The target is a PHP domain-containing protein from Streptomyces.

Target sequence: MHESRPARSLGRRHTSGLPFDRPGTFWRGNLHTHTTESDGALSPRQTARHYQEHGYDFVAVTDHFRPEYDFPVTDTRALRGLGFTTLIGAELHAPRTEAGPSWHIVAVGLPIGFAPPHPGEDGPQVARRARAAGAFVGMAHPAASLLTVDDAESLDAAHAVEVYNALAEREHRGDSWHLTGTLLNRGHRLTAYAADDAHLQPQDPPACAAWVNPIHLDRS

Starting nanobody, numbered sequentially along the chain: QVQLVESGGGLVQAGGSLRLSCAASGRTDSINAIGWFRQAPGKERESVAAIFWPKGVTHYADSVKGRFTISRDNSKNTVYLQMNSLKPEDTAVYYCAAKLRGSPSFGDGYDYWGQGTQVTVSS

Predicted starting complex, target first:
């Protein structure tokens, strides 16, 4: 049974100008969230308010980047507030992992005009394009997506692995530490994060605490 | 719990029209999309059309574009498939399916399915 641990940033203070400019500063946030821009239950505003009210330092709105939702990259800058920020992103998709499910790739720090996938663009290619555009790239819930080691190695633009996904854990598929350990043993330099994959439906539990590594947000 | 019931199938001559209905009941407030699928004998089930709640985006298979129209009745939990200029190749059992918000399929599939309605297009 996976046990979630709350993230803490108690007593830390960052200087103005750059939210991550001090070594050892930690942020409590969620990098994987859906809203009414795709299949979530709450608007982007309601979603940001939910995380702010639960003591998060930030939330990334990462709706499904698919044609049926008109490829949303929601401009959440107006939702920022005192002690709370938002990150602009998407959950990117592409067909044809080895086992058959589509790719799920968290991209945070995307430009609002990030273009839809080109015809034939695969998961590794769209991830590289997102990284070149300045995004932090996470390998979303690889256990639930049935990613193989070969799939994961092909996603060479990824900064991190989503080692726990709260939505997927409802079906006992939320833990991806085995794949992550395998990649680290093979010499890959990846970090790990936990995420809610929040949809905030009435029956959903309140937002879970997530562990988030520092993110370098000033790169382009 | 969502239940879906299709209706409006039948026998029609080539060039004719039918209107299929998909009536949703139960926890319909969780529905994010309704899609129509069809399966002809000996063939795999295929997507025909879909309508998505967030922005009203519709999606059509290439084989039916310009002939079929999916629509939603906002006053009822009903989705329609208007099928015009029908061809013998359109003969199949037609199913509606619902995609829920935050579904276990992670957006890759549909969560609830109807029992189907037969459409037969004669030459």

All structures and outcomes here are computed predictions, not experimental measurements.

## Candidate 1

Q: What follows from F to S at position 52 (CDR2) with D to E at position 108 (CDR3)?

A: The candidate comes out far behind in the prediction, with no reliable pose. In the parent sequence, F52 rests on target E68 and Y69, and D108 pairs with target R66. Losing the ring or lengthening the acid could be responsible.

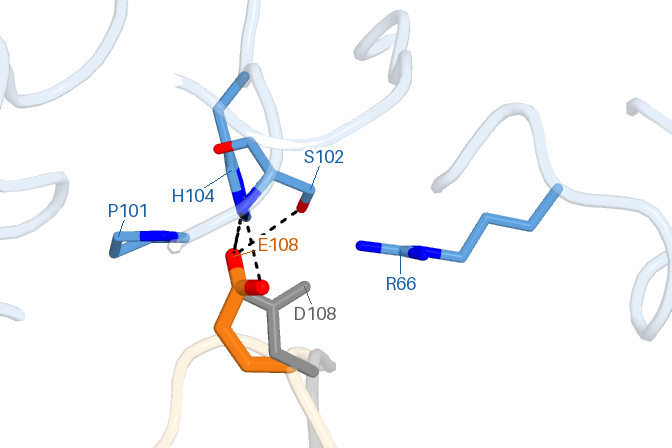
D to E at position 108 (old side chain gray, new orange), near target R66 and S102 (blue). These views use one predicted model apiece and draw its polar contacts as dashes; the text goes by what most predictions agree on, which may be fewer bonds.

## Candidate 2

Q: How does N to Q at position 32 (CDR1) fare with F to S at position 106 (CDR3)?

A: It is far inferior by the score and cannot be placed confidently. Binder N32 normally hydrogen-bonds to target Y69, while F106 covers target A144, L167 and A168. Serine seems ill-suited to that nonpolar patch, though either mutation may contribute.

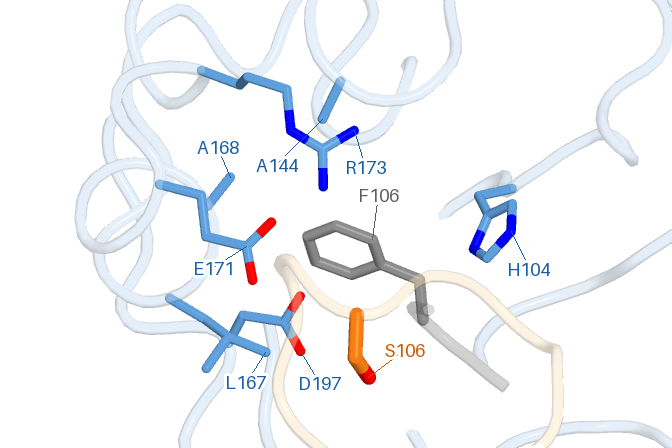
F to S at position 106, overlaid on the parent pose near target A144, L167 and A168.

## Candidate 3

Q: What about F to W at position 106?

A: The prediction is about level. Tryptophan covers the same patch, reaches target H141 and makes a backbone hydrogen bond to target H104, while binder P104 leaves target E171. The parent sequence stays.

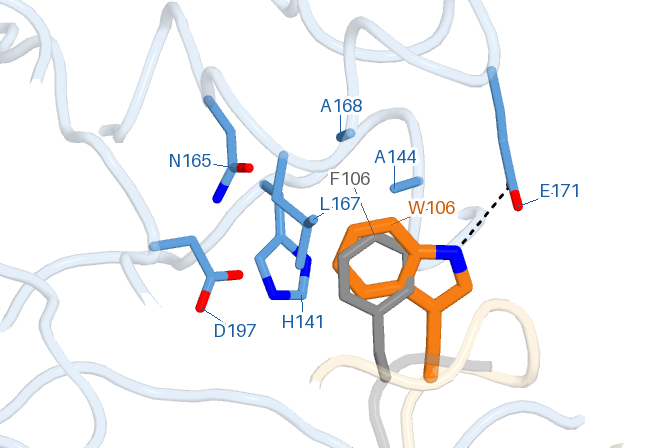
F to W at position 106, near target H141, A144 and L167.

## Candidate 4

Q: What comes of N to L at position 32 with P to N at position 104 (CDR3)?

A: The score hardly moves, and neither is kept. L32 touches target D39 and Y69 without the hydrogen bond, and N104 loses proline's contacts with target E171 and R173. New hydrogen bonds from binder R101 to the target backbone at S38 and G40 may compensate.

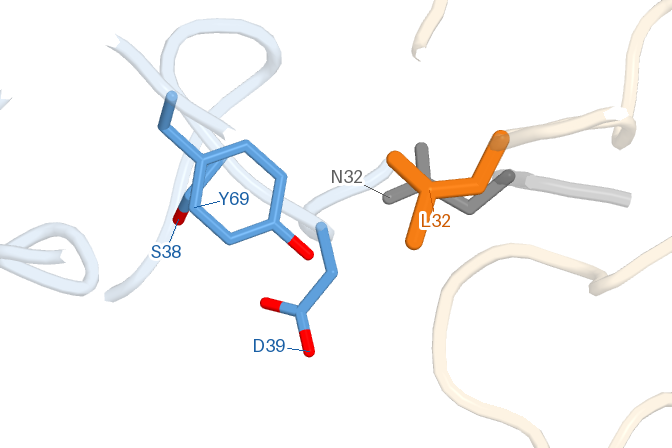
N to L at position 32, near target D39 and Y69.

## Candidate 5

Q: How do G to N at position 102 and G to D at position 107, both in CDR3, compare with the parent sequence?

A: They come out behind in the prediction. G102's backbone hydrogen bonds to target D39 give way to N102 lying against target H199 and Q201, possibly a poor trade. D107 finds no lasting partner.

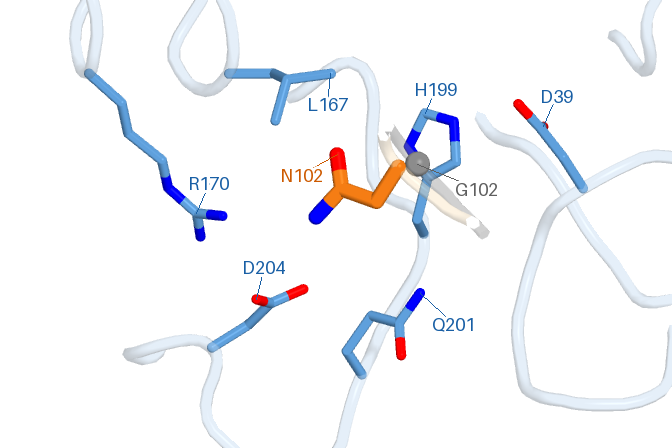
G to N at position 102, near target D39, H199 and Q201.

## Candidate 6

Q: And G to F at position 102 alone?

A: This is far inferior by the score. No trustworthy pose emerges, but a bulky ring plausibly keeps the backbone from approaching target D39 as glycine does.

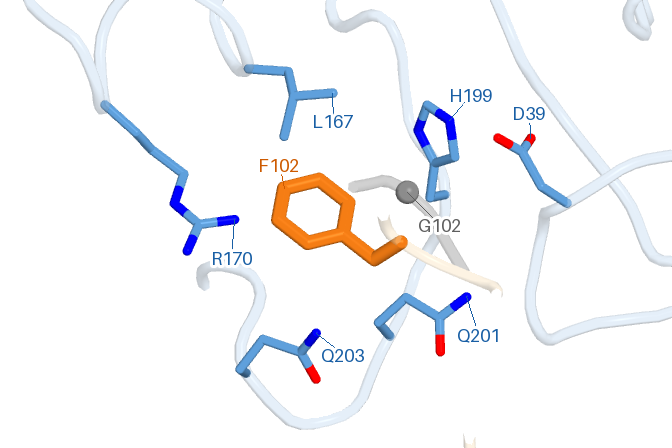
G to F at position 102, near target D39 and H199.

## Candidate 7

Q: What happens with G to R at position 102 and P to F at position 104?

A: The pair falls far behind in the prediction, its placement uncertain. Flexible glycine and rigid proline may shape the loop for its backbone bonds to target D39 and R173, though their effects are not separated here.

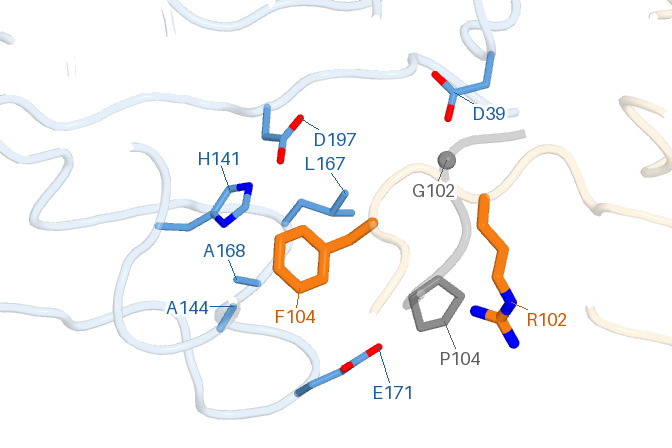
G to R at position 102 and P to F at position 104, near target D39 and E171.

## Candidate 8

Q: What does G to M at position 107 do?

A: It roughly ties by the score and is not adopted. Glycine only grazes target R66 and methionine holds no steady contact, suggesting room for a side chain but little for it to grip.

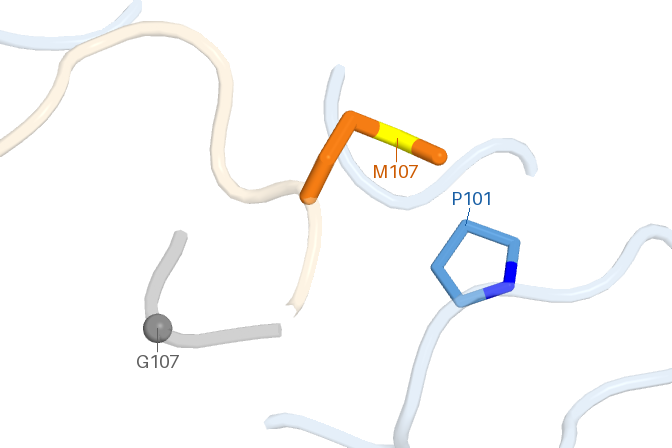
G to M at position 107 near target P101, with the parent overlaid on the new pose.

## Candidate 9

Q: How does K to M at position 55 (CDR2) fare?

A: The prediction puts it far behind, without a dependable pose. K55 forms a salt bridge with target E37 and a hydrogen bond to the backbone of target Y69. Methionine is similarly long but neutral, so the charged tip probably matters.

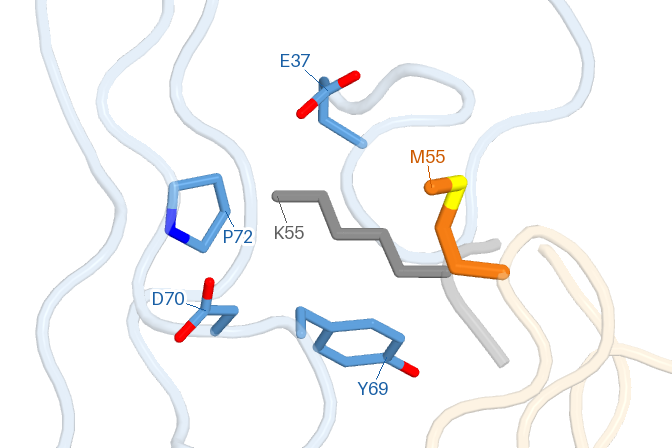
K to M at position 55, overlaid on the parent pose near target E37 and Y69.

## Candidate 10

Q: What about V to R at position 57 (CDR2)?

A: It comes out ahead in the prediction and becomes the parent sequence. Valine merely leans on target E68, whereas arginine forms a salt bridge with target D70 and a hydrogen bond to the backbone of target P67. A long, positive side chain appears to suit this acidic loop, even though binder P54 loses contact with target S38 and Y69.

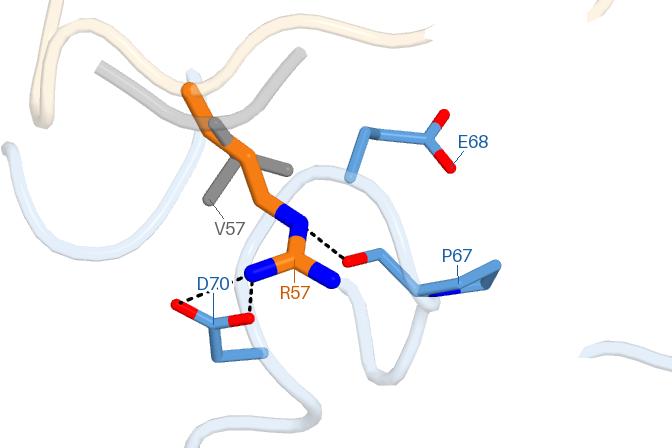
V to R at position 57, near target P67, E68 and D70.

## Candidate 11

Q: What follows from F to Y at position 52 with K to R at position 55?

A: The result is about even by the score, so the parent sequence stands. Y52 still lies against target E68 and Y69, and R55 pairs with target D70 as well as E37. Preserving ring and charge seems sufficient.

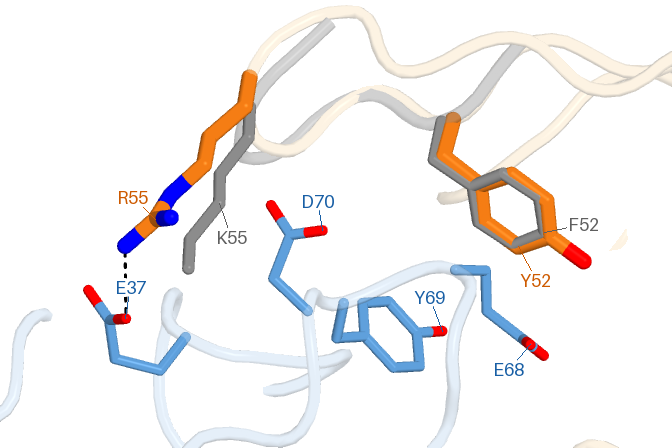
F to Y at position 52 and K to R at position 55, near target E37, Y69 and D70.

## Candidate 12

Q: What comes of R to L at position 101 (CDR3) with D to L at position 108?

A: The candidate is far inferior by the score and lacks a credible pose. R101 ordinarily lies along target D39, G40, A41 and Q201, while D108 bonds to target R66, S102 and H104. Leucines probably match these largely polar sites poorly, but neither can be singled out.

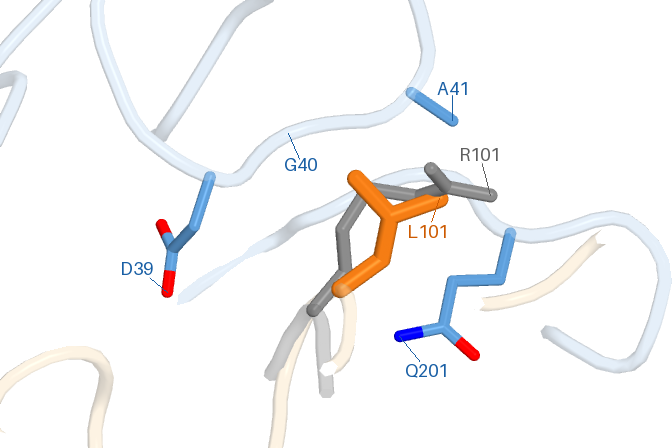
R to L at position 101, near target D39 and Q201.

## Candidate 13

Q: How do F to L at position 52 and P to Y at position 54 (CDR2) perform?

A: They come out behind in the prediction. L52 keeps target Y69 but loses E68, and Y54 gives up proline's contact with target T36 for nothing steady. Thinner packing may explain the decline.

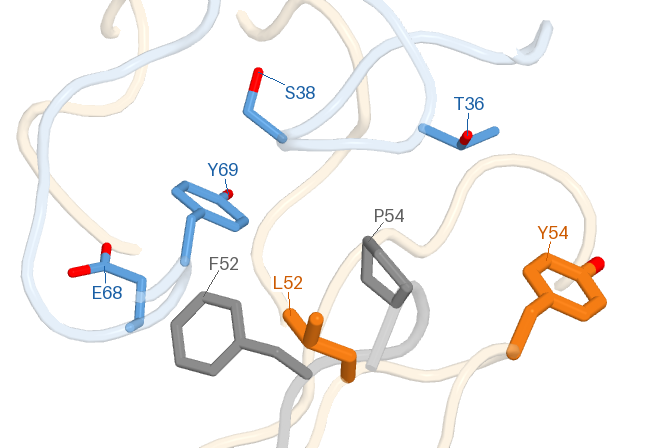
F to L at position 52 and P to Y at position 54, near target T36, E68 and Y69.

## Candidate 14

Q: What happens with R to K at position 101 and G to R at position 109 (CDR3)?

A: This pair is superior by the score, and both join the parent sequence. K101 retains arginine's contacts except target G40, R109 has no stable partner, and binder P54 regains target Y69. These contacts do not clearly explain the gain.

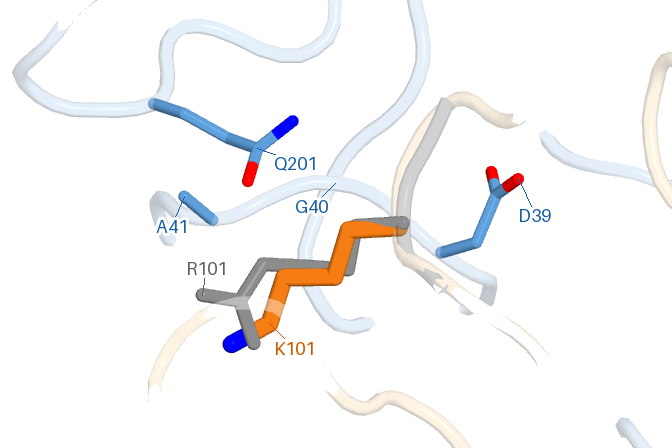
R to K at position 101, near target D39, A41 and Q201.

## Candidate 15

Q: What about F to W at position 52 with P to I at position 54?

A: The prediction places it behind. I54 still meets target Y69, but W52 loses target E68, and binder K55 loses its salt bridge to target E37. The added bulk may displace CDR2.

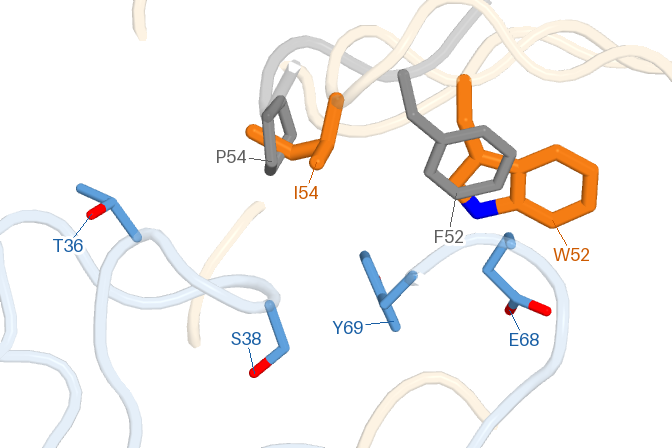
F to W at position 52 and P to I at position 54, near target E68 and Y69.

## Candidate 16

Q: How does P to I at position 54 fare with S to D at position 105 (CDR3)?

A: It is far inferior by the score. Unlike serine, D105 engages the target, including a salt bridge to R66. However, I54 loses target Y69, and binder N32 and K101 stop packing against target D39. Those losses may outweigh the new contacts.

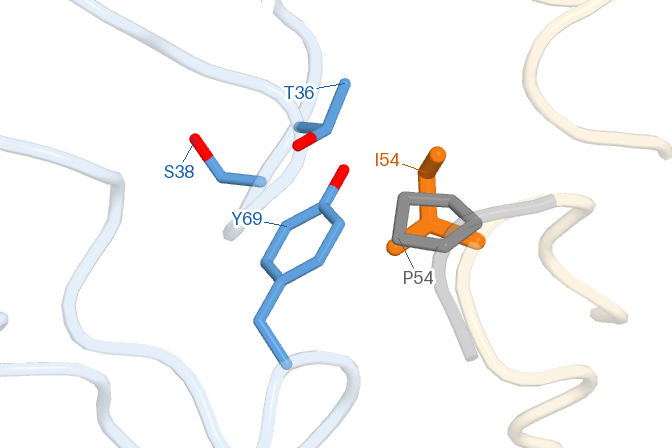
P to I at position 54, near target T36, S38 and Y69.

## Candidate 17

Q: What does F to W at position 106 do in the current parent sequence?

A: Neutral earlier, it now comes out behind in the prediction. W106 keeps the nonpolar patch but loses target H104, which phenylalanine now touches. Binder P104 also loses its bond to target R173, and G107 and D108 theirs to target R66. The larger ring may fit less easily in this version of the loop.

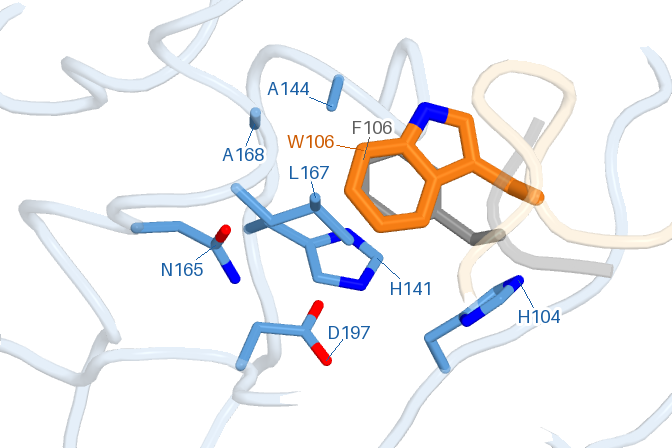
F to W at position 106, near target H104, H141 and L167.

## What the predictions favor

The best design is candidate 14, carrying V to R at position 57, R to K at position 101 and G to R at position 109. It comes out far ahead of the start in the prediction, with a moderately confident interface.

Final sequence: QVQLVESGGGLVQAGGSLRLSCAASGRTDSINAIGWFRQAPGKERESVAAIFWPKGRTHYADSVKGRFTISRDNSKNTVYLQMNSLKPEDTAVYYCAAKLKGSPSFGDRYDYWGQGTQVTVSS

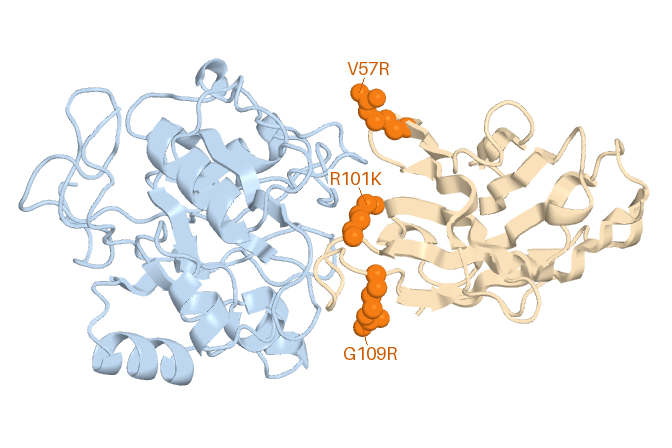
The final complex, with the target pale blue, the binder pale orange and mutated side chains as orange spheres.

In CDR2, the predictions favor positive side chains at 55 and 57, facing target E37 and D70, and F or Y at 52 against target E68 and Y69. In CDR3, they favor glycine at 102 beside target D39 and phenylalanine at 106 on the nonpolar patch around target L167. Paired mutations suggest, less firmly, keeping proline at 54, K or R at 101, and aspartate at 108 opposite target R66.

They argue against neutralizing position 55, adding bulk at 102, or assuming that a mutation tolerated in one parent sequence will be tolerated in the next.